# Substitutions in a nanobody designed against nitrogen regulatory protein P-II 1

The target is nitrogen regulatory protein P-II 1 from *Aeriscardovia aeriphila*.

Target sequence: MKIVTAVIKPECLDACKTALAQAGVRGMTLTSVSGFGQEVGHSEVYRGARYNSDLITRVRIDVVSADEDADTLVNVLVEAAKTGNDGDGFIWVAPLDRVVRINTGDENEAAL

Starting nanobody, numbered sequentially along the chain: QVQLVESGGGLVQAGGSLRLSCAASRRILLLIFMAWFRQAPGKEREFVAKIEWSDGTTTYGDSVKGRFTISRDNAEYLVYLQMDSLKPEDTAVYYCAALKKRYTGGKAELKDYWGQGTQVTVSS

Backbone model:
């Protein structure tokens, strides 16, 4: 089992949701996150502004996957979230030891 | 791995009906179509019916047109074959198949899955 995680620009969320749904993904976890990165070269340096920069709002998408589907999900998310500009974000794949569908008790691939 | 499991096969009198089911063990990402094939002893595998997953368009083999109907439950990855007006010539092992698109390291490829089959026997 794998988890595919993408951190993307908020304006790309609808495209990612649509692309995942069209691929056959019916469930995902969405988290509003704040990030800090080089594309945030503009900090408030004036009086009254906080020194620590304005955090960049991003959306984290988590999709549980069978091992064989992880690369497919990466491709779907890259194509949906790519603008070619700085701050397009990252996708990573991590192993999961166990997945359980709460309402059925189905485990791992059977849970999907 | 996705597994396809057929059910509903059996023995039936000529002129009778059977309904086959095929269930996928989990969701199938980028599914293109699901289909039924059959193979009688000593013969080549024969196309029976196909349903396109994107729009539900159906296609039938000439030998079964008007007698067989393919349908689906899109959300559950279930496919059915309603077989009416059965003939002894319909006796075969019926296989469920699925074709999907897959990416491996960014390269697109096709992947197929096959069930183990269910026996249909039509007696005269």
């Amino acid at each position: 089992m794998k988890i595919v995680t993408a951190v993307i620009k908020p304006e790309c969320l609808d495209a990612c949701k649509t692309a995942l749904a069209q691929a056959g993904v019916r469930g995902m976890t969405l988290t509003s996150v704040s990030g800090f990165g080089q594309e945030v070269g503009h900090s408030e340096v004036y009086r009254g502004a906080r020194y620590n920069s304005d955090l960049i709002t991003r959306v984290r998408i988590d999709v549980v996957s069978a091992d064989e589907d992880a690369d497919t999900l990466v491709n779907v998310l890259v194509e949906a979230a790519k603008t070619g500009n700085d701050g397009d974000g990252f996708i990573w794949v991590a192993p999961l030891d166990r997945v359980v569908r709460i309402n059925t008790g189905d485990e791992n691939e059977a849970a999907l | 791995q996705v597994q396809l499991v057929e059910s509903g096969g059996g023995l039936v009198q000529a002129g009778g009906s059977l309904r086959l089911s095929c269930a996928a063990s989990r969701r199938i990402l980028l599914l293109i179509f699901m289909a039924w094939f059959r193979q009688a002893p000593g013969k080549e595998r024969e196309f029976v019916a196909k349903i396109e997953w994107s729009d539900g368009t159906t296609t039938y083999g000439d030998s079964v047109k008007g007698r067989f109907t393919i349908s689906r439950d899109n959300a559950e990855y279930l496919v059915y074959l309603q077989m009416d007006s059965l003939k002894p010539e319909d006796t075969a092992v019926y296989y469920c198949a699925a074709l999907k698109k897959r990416y491996t390291g960014g390269k697109a490829e096709l992947k197929d899955y096959w069930g183990q089959g269910t026996q249909v026997t039509v007696s005269s």

All structures and effects on binding described here are computed, and none has been tested by experiment.

## Step 1. Position 104

With serine in place of Thr104 in the binder's CDR3, the modelled interface is essentially unchanged. Either residue only grazes the target's Asp71, so the threonine methyl group probably contributes little. The starting design is retained.

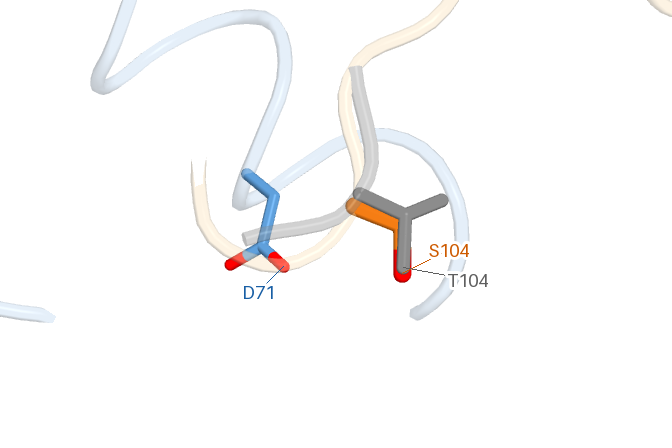
Serine in place of Thr104 near Asp71, with the old side chain gray, the new one orange and target residues blue. Each close-up shows one of several predicted models, with close polar atoms joined by dashes; the discussion ignores those that don't recur across predictions.

## Step 2. Positions 26 and 54

Tyrosine in place of the binder's Arg26 (CDR1) and aspartate in place of Ser54 (CDR2) together improve the modelled interface. The arginine forms salt bridges with the target's Glu68, Asp69 and Glu109 and packs against Glu109 and Leu112. Tyrosine keeps that packing, adds Ala66 and hydrogen-bonds to Glu68 and Glu109.

A ring with a polar tip plausibly suits this partly nonpolar, partly acidic patch. Position 54 makes no lasting target contact in either form, though its share cannot be separated. Both substitutions are carried forward.

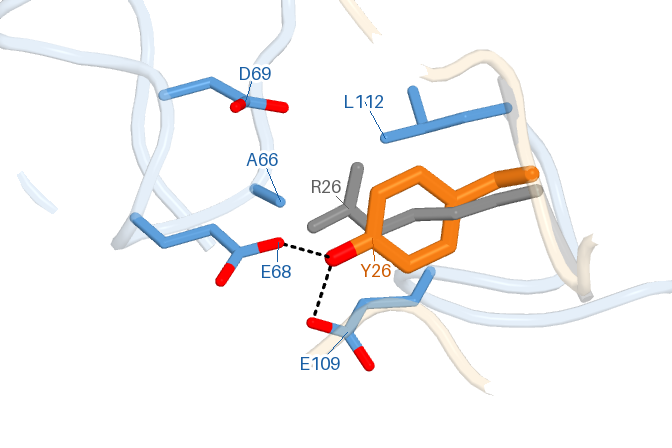
Tyrosine in place of the binder's Arg26, with target residues Ala66, Glu68, Asp69, Glu109 and Leu112.

## Step 3. Positions 27 and 113

The modelled interface improves with asparagine in place of Arg27 (CDR1) and valine in place of Tyr113 (CDR3). Arg27 only brushes a target loop at Gly24 and Arg26, whereas asparagine hydrogen-bonds to the Gly24 backbone and packs against that arginine. Valine gives up the hydrogen bond from Tyr113 to the target's Glu68.

Elsewhere, the binder's Lys100 switches its salt bridge from Asp69 to Glu68, Tyr26 loses its bond to Glu109, and Tyr77 and Tyr103 gain packing. Neither substitution can be credited alone, and the pair enters the best design so far.

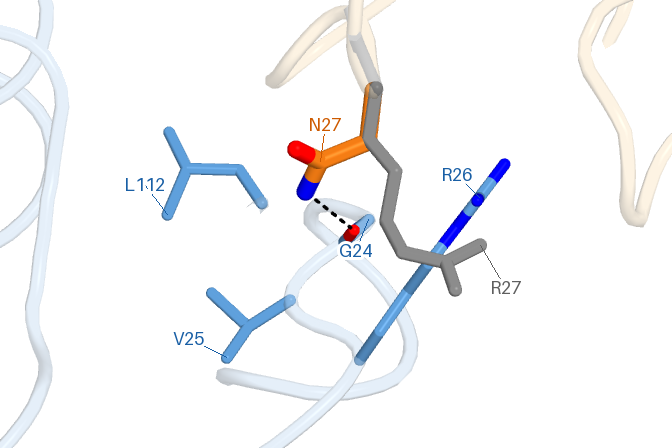
Asparagine in place of Arg27, with target residues Gly24, Val25, Arg26 and Leu112.

## Step 4. Positions 30 and 103

With methionine in place of Leu30 (CDR1) and arginine in place of Tyr103 (CDR3), the modelled interface deteriorates sharply. Both original side chains pack against Thr72 on a target helix, and neither replacement does, although their backbone hydrogen bonds survive and arginine adds a bond to the target's Asn75. The binder's Leu29 also loses its packing on Gly24 and Val25. Poorer coverage of this surface may explain the result, and the pair is discarded.

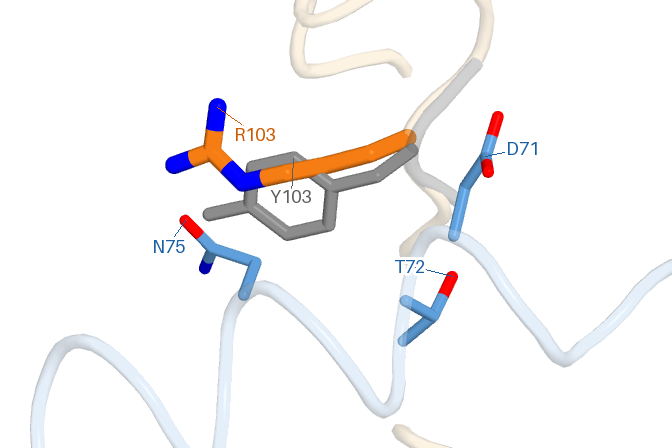
Arginine in place of Tyr103, with target residues Asp71, Thr72 and Asn75.

## Step 5. Position 30

Valine in place of Leu30 causes a large deterioration of the modelled interface. The backbone hydrogen bond with the target's Ala23 persists, but packing against Ala23 and Thr72 disappears. Valine is nonpolar too, yet apparently too short to span these helical residues. Leucine stays.

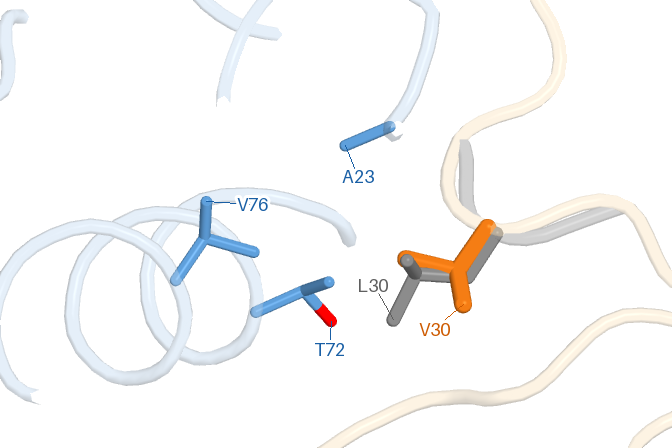
Valine in place of Leu30, with target residues Ala23, Thr72 and Val76.

## Step 6. Positions 26 and 27

Arginine in place of Tyr26, combined with leucine in place of Asn27, makes the modelled interface deteriorate greatly. Arginine recovers its salt bridges to the target's Glu68, Asp69 and Glu109 but lacks the ring's packing on Ala66 and Leu112. Leucine reaches Leu112, yet its side chain cannot hydrogen-bond to Gly24. The added charge pairing does not appear to offset these losses, and neither substitution is kept.

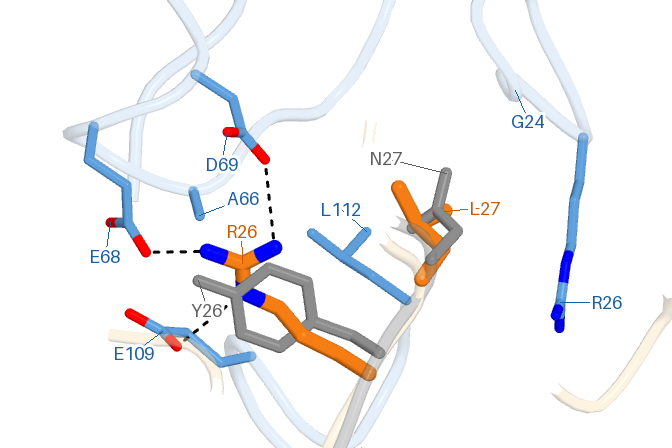
Arginine in place of Tyr26 and leucine in place of Asn27, with target residues including Gly24, Ala66, Glu68, Glu109 and Leu112.

## Step 7. Positions 27 and 30

The modelled interface deteriorates severely with arginine in place of Asn27 and alanine in place of Leu30. Arginine abandons the target's Gly24 for the Val64 backbone and Leu112. Alanine keeps the backbone bond with Ala23 but loses the packing, as valine does. The binder's Leu29 shifts from Gly24 and Val25 to Ala23 and Thr72, suggesting that CDR1 rearranges to fill the gap. The pair is rejected.

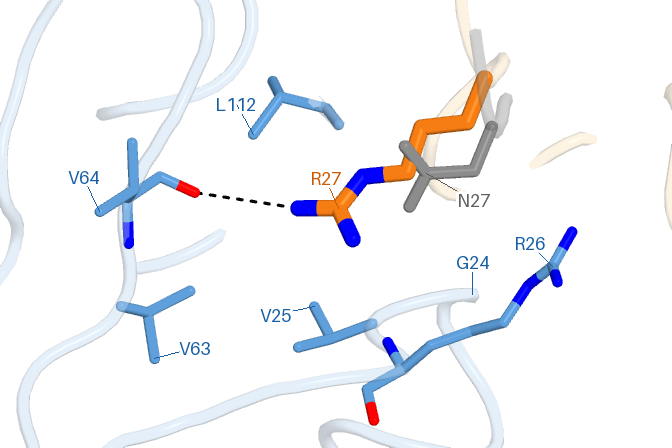
Arginine in place of Asn27, with target residues including Gly24, Arg26, Val64 and Leu112.

## Step 8. Positions 26 and 27

With arginine in place of both Tyr26 and Asn27, the modelled interface deteriorates. The binder's Arg26 forms its salt bridges and packs on the target's Ala66 and Glu109, but misses Leu112. Arg27 bonds to the Val64 backbone instead of Gly24, and the binder's Leu29, Tyr77 and Tyr103 each lose some packing.

The decline is smaller than in step 6, which differs only at position 27, suggesting that arginine is tolerated there better than leucine. Tyr26 and Asn27 remain.

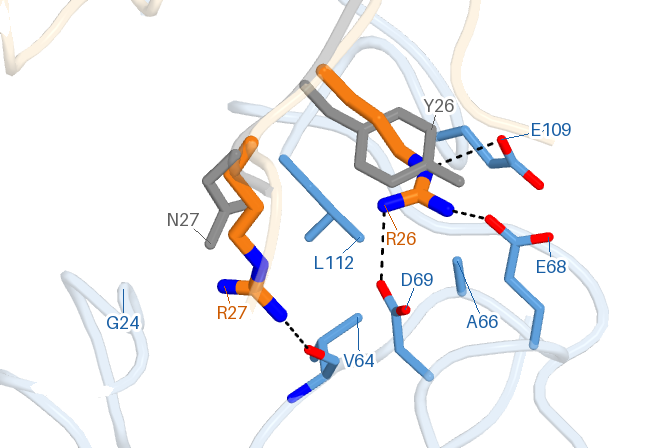
Arginine in place of Tyr26 and Asn27, with target residues including Gly24, Val64, Glu68, Asp69 and Glu109.

## Step 9. Positions 26 and 30

A steep deterioration of the modelled interface follows from proline in place of Tyr26 together with isoleucine in place of Leu30. The nanobody can no longer be placed reliably on the target, so no new contacts can be read. Proline removes the aromatic ring and constrains the backbone, while isoleucine branches closer to the main chain than leucine. Either might disturb CDR1, and both are dropped.

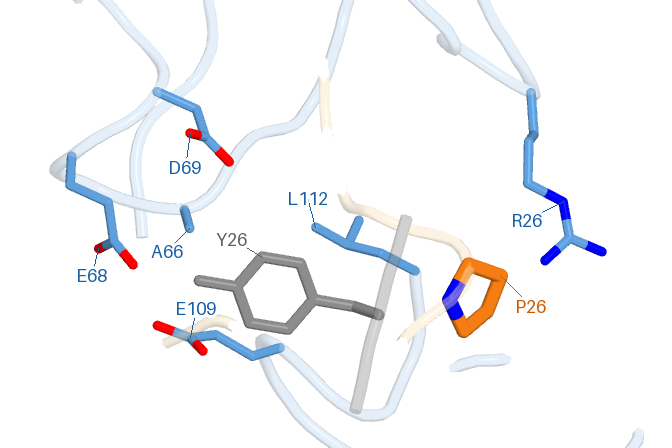
Proline in place of Tyr26, with target residues including Ala66, Glu68, Glu109 and Leu112.

## Step 10. Position 103

With alanine in place of Tyr103, the modelled interface deteriorates markedly. Alanine still touches the target's Asp71 and Asn75 and keeps the backbone hydrogen bond to Thr72, but no longer packs against Thr72. Arginine loses the same contact in step 4, so the broad ring probably matters for covering this part of the helix. Tyrosine is retained.

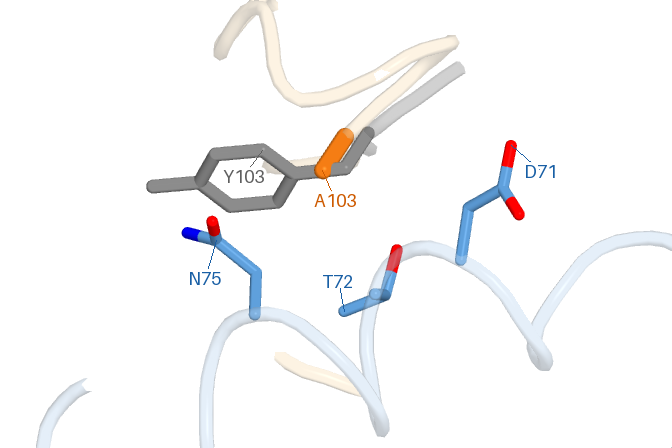
Alanine in place of Tyr103, with target residues Asp71, Thr72 and Asn75.

## Step 11. Position 100

With arginine in place of Lys100 in CDR3, the modelled interface improves. Lysine pairs with the target's Glu68 alone, whereas arginine also engages Asp69, plausibly because its broad guanidinium group can span neighbouring carboxylates. The binder's Arg102 gains packing on Glu68, while Tyr77 loses its contact with the target's Arg26. This becomes the best design so far.

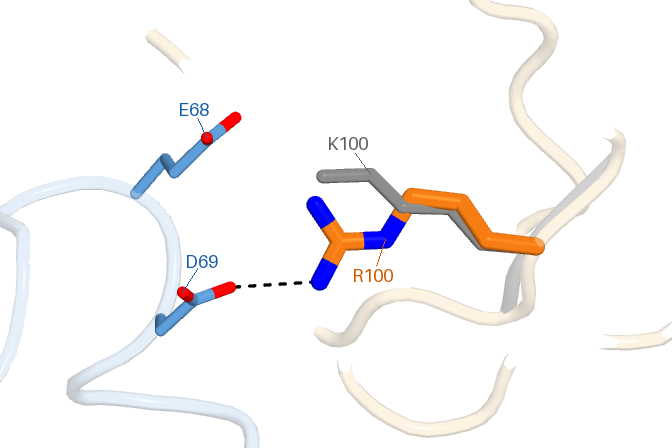
Arginine in place of Lys100, with target residues Glu68 and Asp69.

## Step 12. Positions 26 and 106

Glycine in place of Tyr26 and isoleucine in place of Gly106 (CDR3) make the modelled interface deteriorate sharply. Position 26 loses all steady target contact, the binder's Gln1 and Val2 lose contacts with Glu68, and Asn27 exchanges Gly24 for the target's Arg26. Position 106 only skims Asn75 in either form. The missing ring is the likelier cause, although isoleucine could also strain a loop that has glycine here. Neither is adopted.

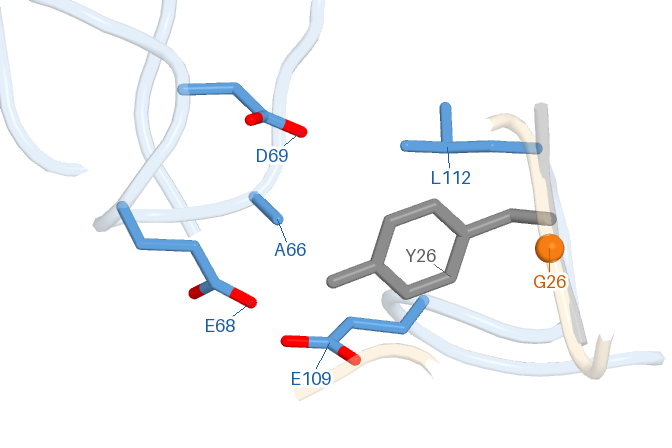
Glycine in place of Tyr26, with target residues Ala66, Glu68, Asp69, Glu109 and Leu112.

## Step 13. Position 28

The modelled interface deteriorates greatly with alanine in place of Ile28 in CDR1. Both residues make only marginal contact with the target's Ala23, so direct contacts do not explain the result. Elsewhere, the binder's Leu29 gains packing on Thr72 and Gly105 loses a backbone bond to Asn75. Isoleucine may support the shape of the binding loops, and it stays.

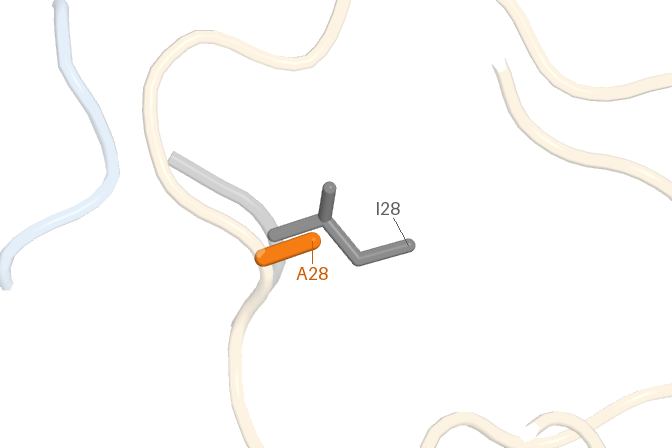
Alanine in place of Ile28, with no target residue close enough to be drawn.

## Step 14. Position 27

With leucine in place of Asn27, this time alone, the modelled interface deteriorates heavily. Packing on the target's Leu112 replaces the hydrogen bond to the Gly24 backbone. The binder's Arg100 and Arg102 also lose contacts with Glu68, and Gln1 loses its bond to Glu109. Since arginine also leaves Gly24 in steps 7 and 8, a short polar side chain seems best suited to this loop. Asparagine is kept.

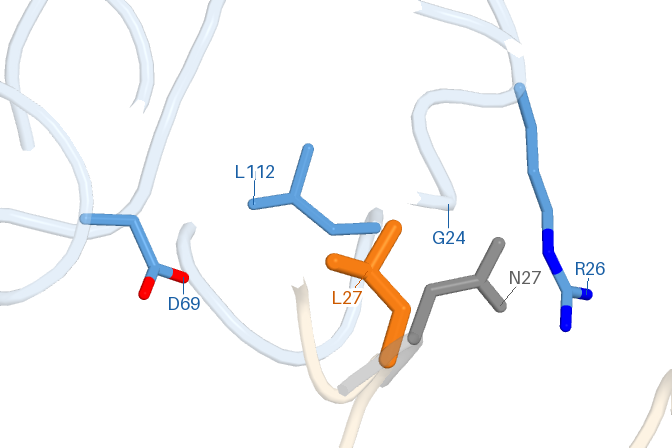
Leucine in place of Asn27, with target residues Gly24, Arg26, Asp69 and Leu112.

## Step 15. Position 100

Tryptophan in place of Arg100 leads the modelled interface to deteriorate. The salt bridges to the target's Glu68 and Asp69 vanish, and the uncharged ring finds no lasting contact. The binder's Arg102 loses its salt bridge to Glu68 as well. Taken with the lysine comparison, this suggests that the site favors positive charge over bulk. Arg100 remains.

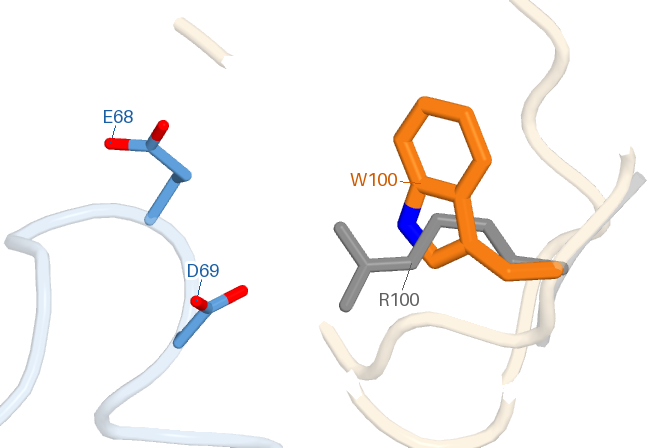
Tryptophan in place of Arg100, with target residues Glu68 and Asp69.

## Step 16. Position 26

With phenylalanine in place of Tyr26, the modelled interface deteriorates. The ring still packs on the target's Ala66, Glu109 and Leu112, but the hydrogen bond to Glu68 is gone, as is the salt bridge from the binder's Arg102 to that residue. Because only the hydroxyl is removed, the comparison suggests that it contributes beyond the ring's packing. Tyrosine stays.

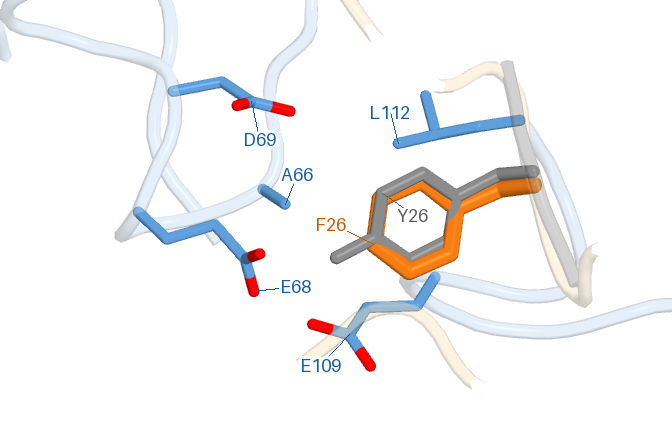
Phenylalanine in place of Tyr26, with target residues Ala66, Glu68, Asp69, Glu109 and Leu112.

## Step 17. Positions 30 and 106

The modelled interface deteriorates sharply with isoleucine in place of Leu30 and asparagine in place of Gly106. Isoleucine preserves packing on the target's Ala23 and Thr72 but loses the backbone bond with Ala23, while position 106 stays at the fringe of Asn75. The binder's Gln1 loses contacts with Glu68 and Glu109, and Tyr26 leaves Leu112. Branching at position 30 or the loss of glycine could be responsible, and the pair is discarded.

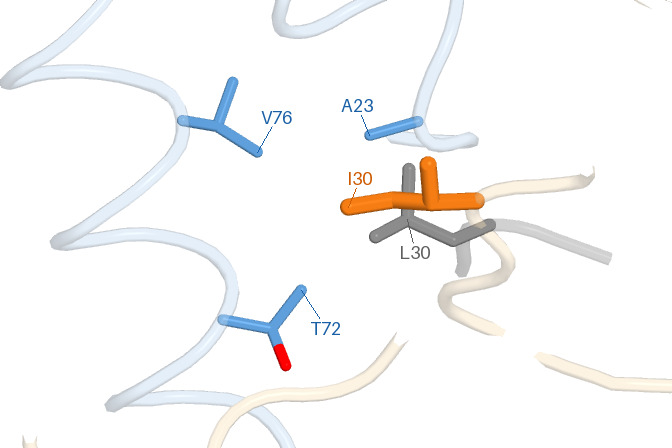
Isoleucine in place of Leu30, with target residues Ala23, Thr72 and Val76.

## The final design

The best design overall is the one from step 11, which differs from the start by Tyr26, Asn27, Asp54, Arg100 and Val113. Its modelled interface is greatly improved over the starting one and is predicted with confidence.

Final sequence: QVQLVESGGGLVQAGGSLRLSCAASYNILLLIFMAWFRQAPGKEREFVAKIEWDDGTTTYGDSVKGRFTISRDNAEYLVYLQMDSLKPEDTAVYYCAALRKRYTGGKAELKDVWGQGTQVTVSS

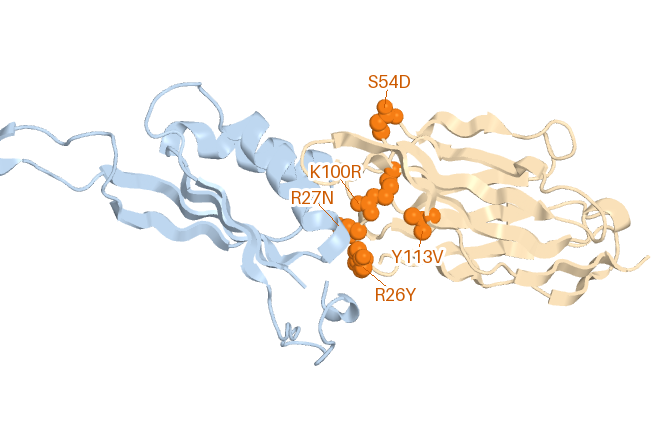
The final complex, with the target pale blue, the binder pale orange and the side chains that differ from the start as orange spheres.

## What this target wants from a binder

The predictions favor an interface carried by CDR1 and CDR3. In CDR1, they favor tyrosine at position 26, with its ring on the target's Ala66, Glu109 and Leu112 and its hydroxyl toward Glu68. Position 27 suits a short polar residue that can bond to the Gly24 backbone. Leucine at position 30 combines packing on Ala23 and Thr72 with a backbone bond, which no tested replacement does. Leu29, never varied, covers the target's Gly24, Val25, Asp69 and Leu73.

In CDR3, the predictions favor arginine at position 100, facing the target's Glu68 and Asp69 with support from the binder's Arg102, and a broad ring such as Tyr103 over Thr72. Position 104 accepts serine or threonine.

They argue against shrinking the binder's Ile28, Leu30 or Tyr103, removing the Tyr26 hydroxyl, placing leucine at position 27 or losing the charge at position 100. Arginine at position 26 appears less suitable despite its salt bridges, although it is only compared alongside other substitutions. Replacing Gly106 calls for caution on similarly indirect evidence, and the separate contributions of Asp54 and Val113 remain unresolved.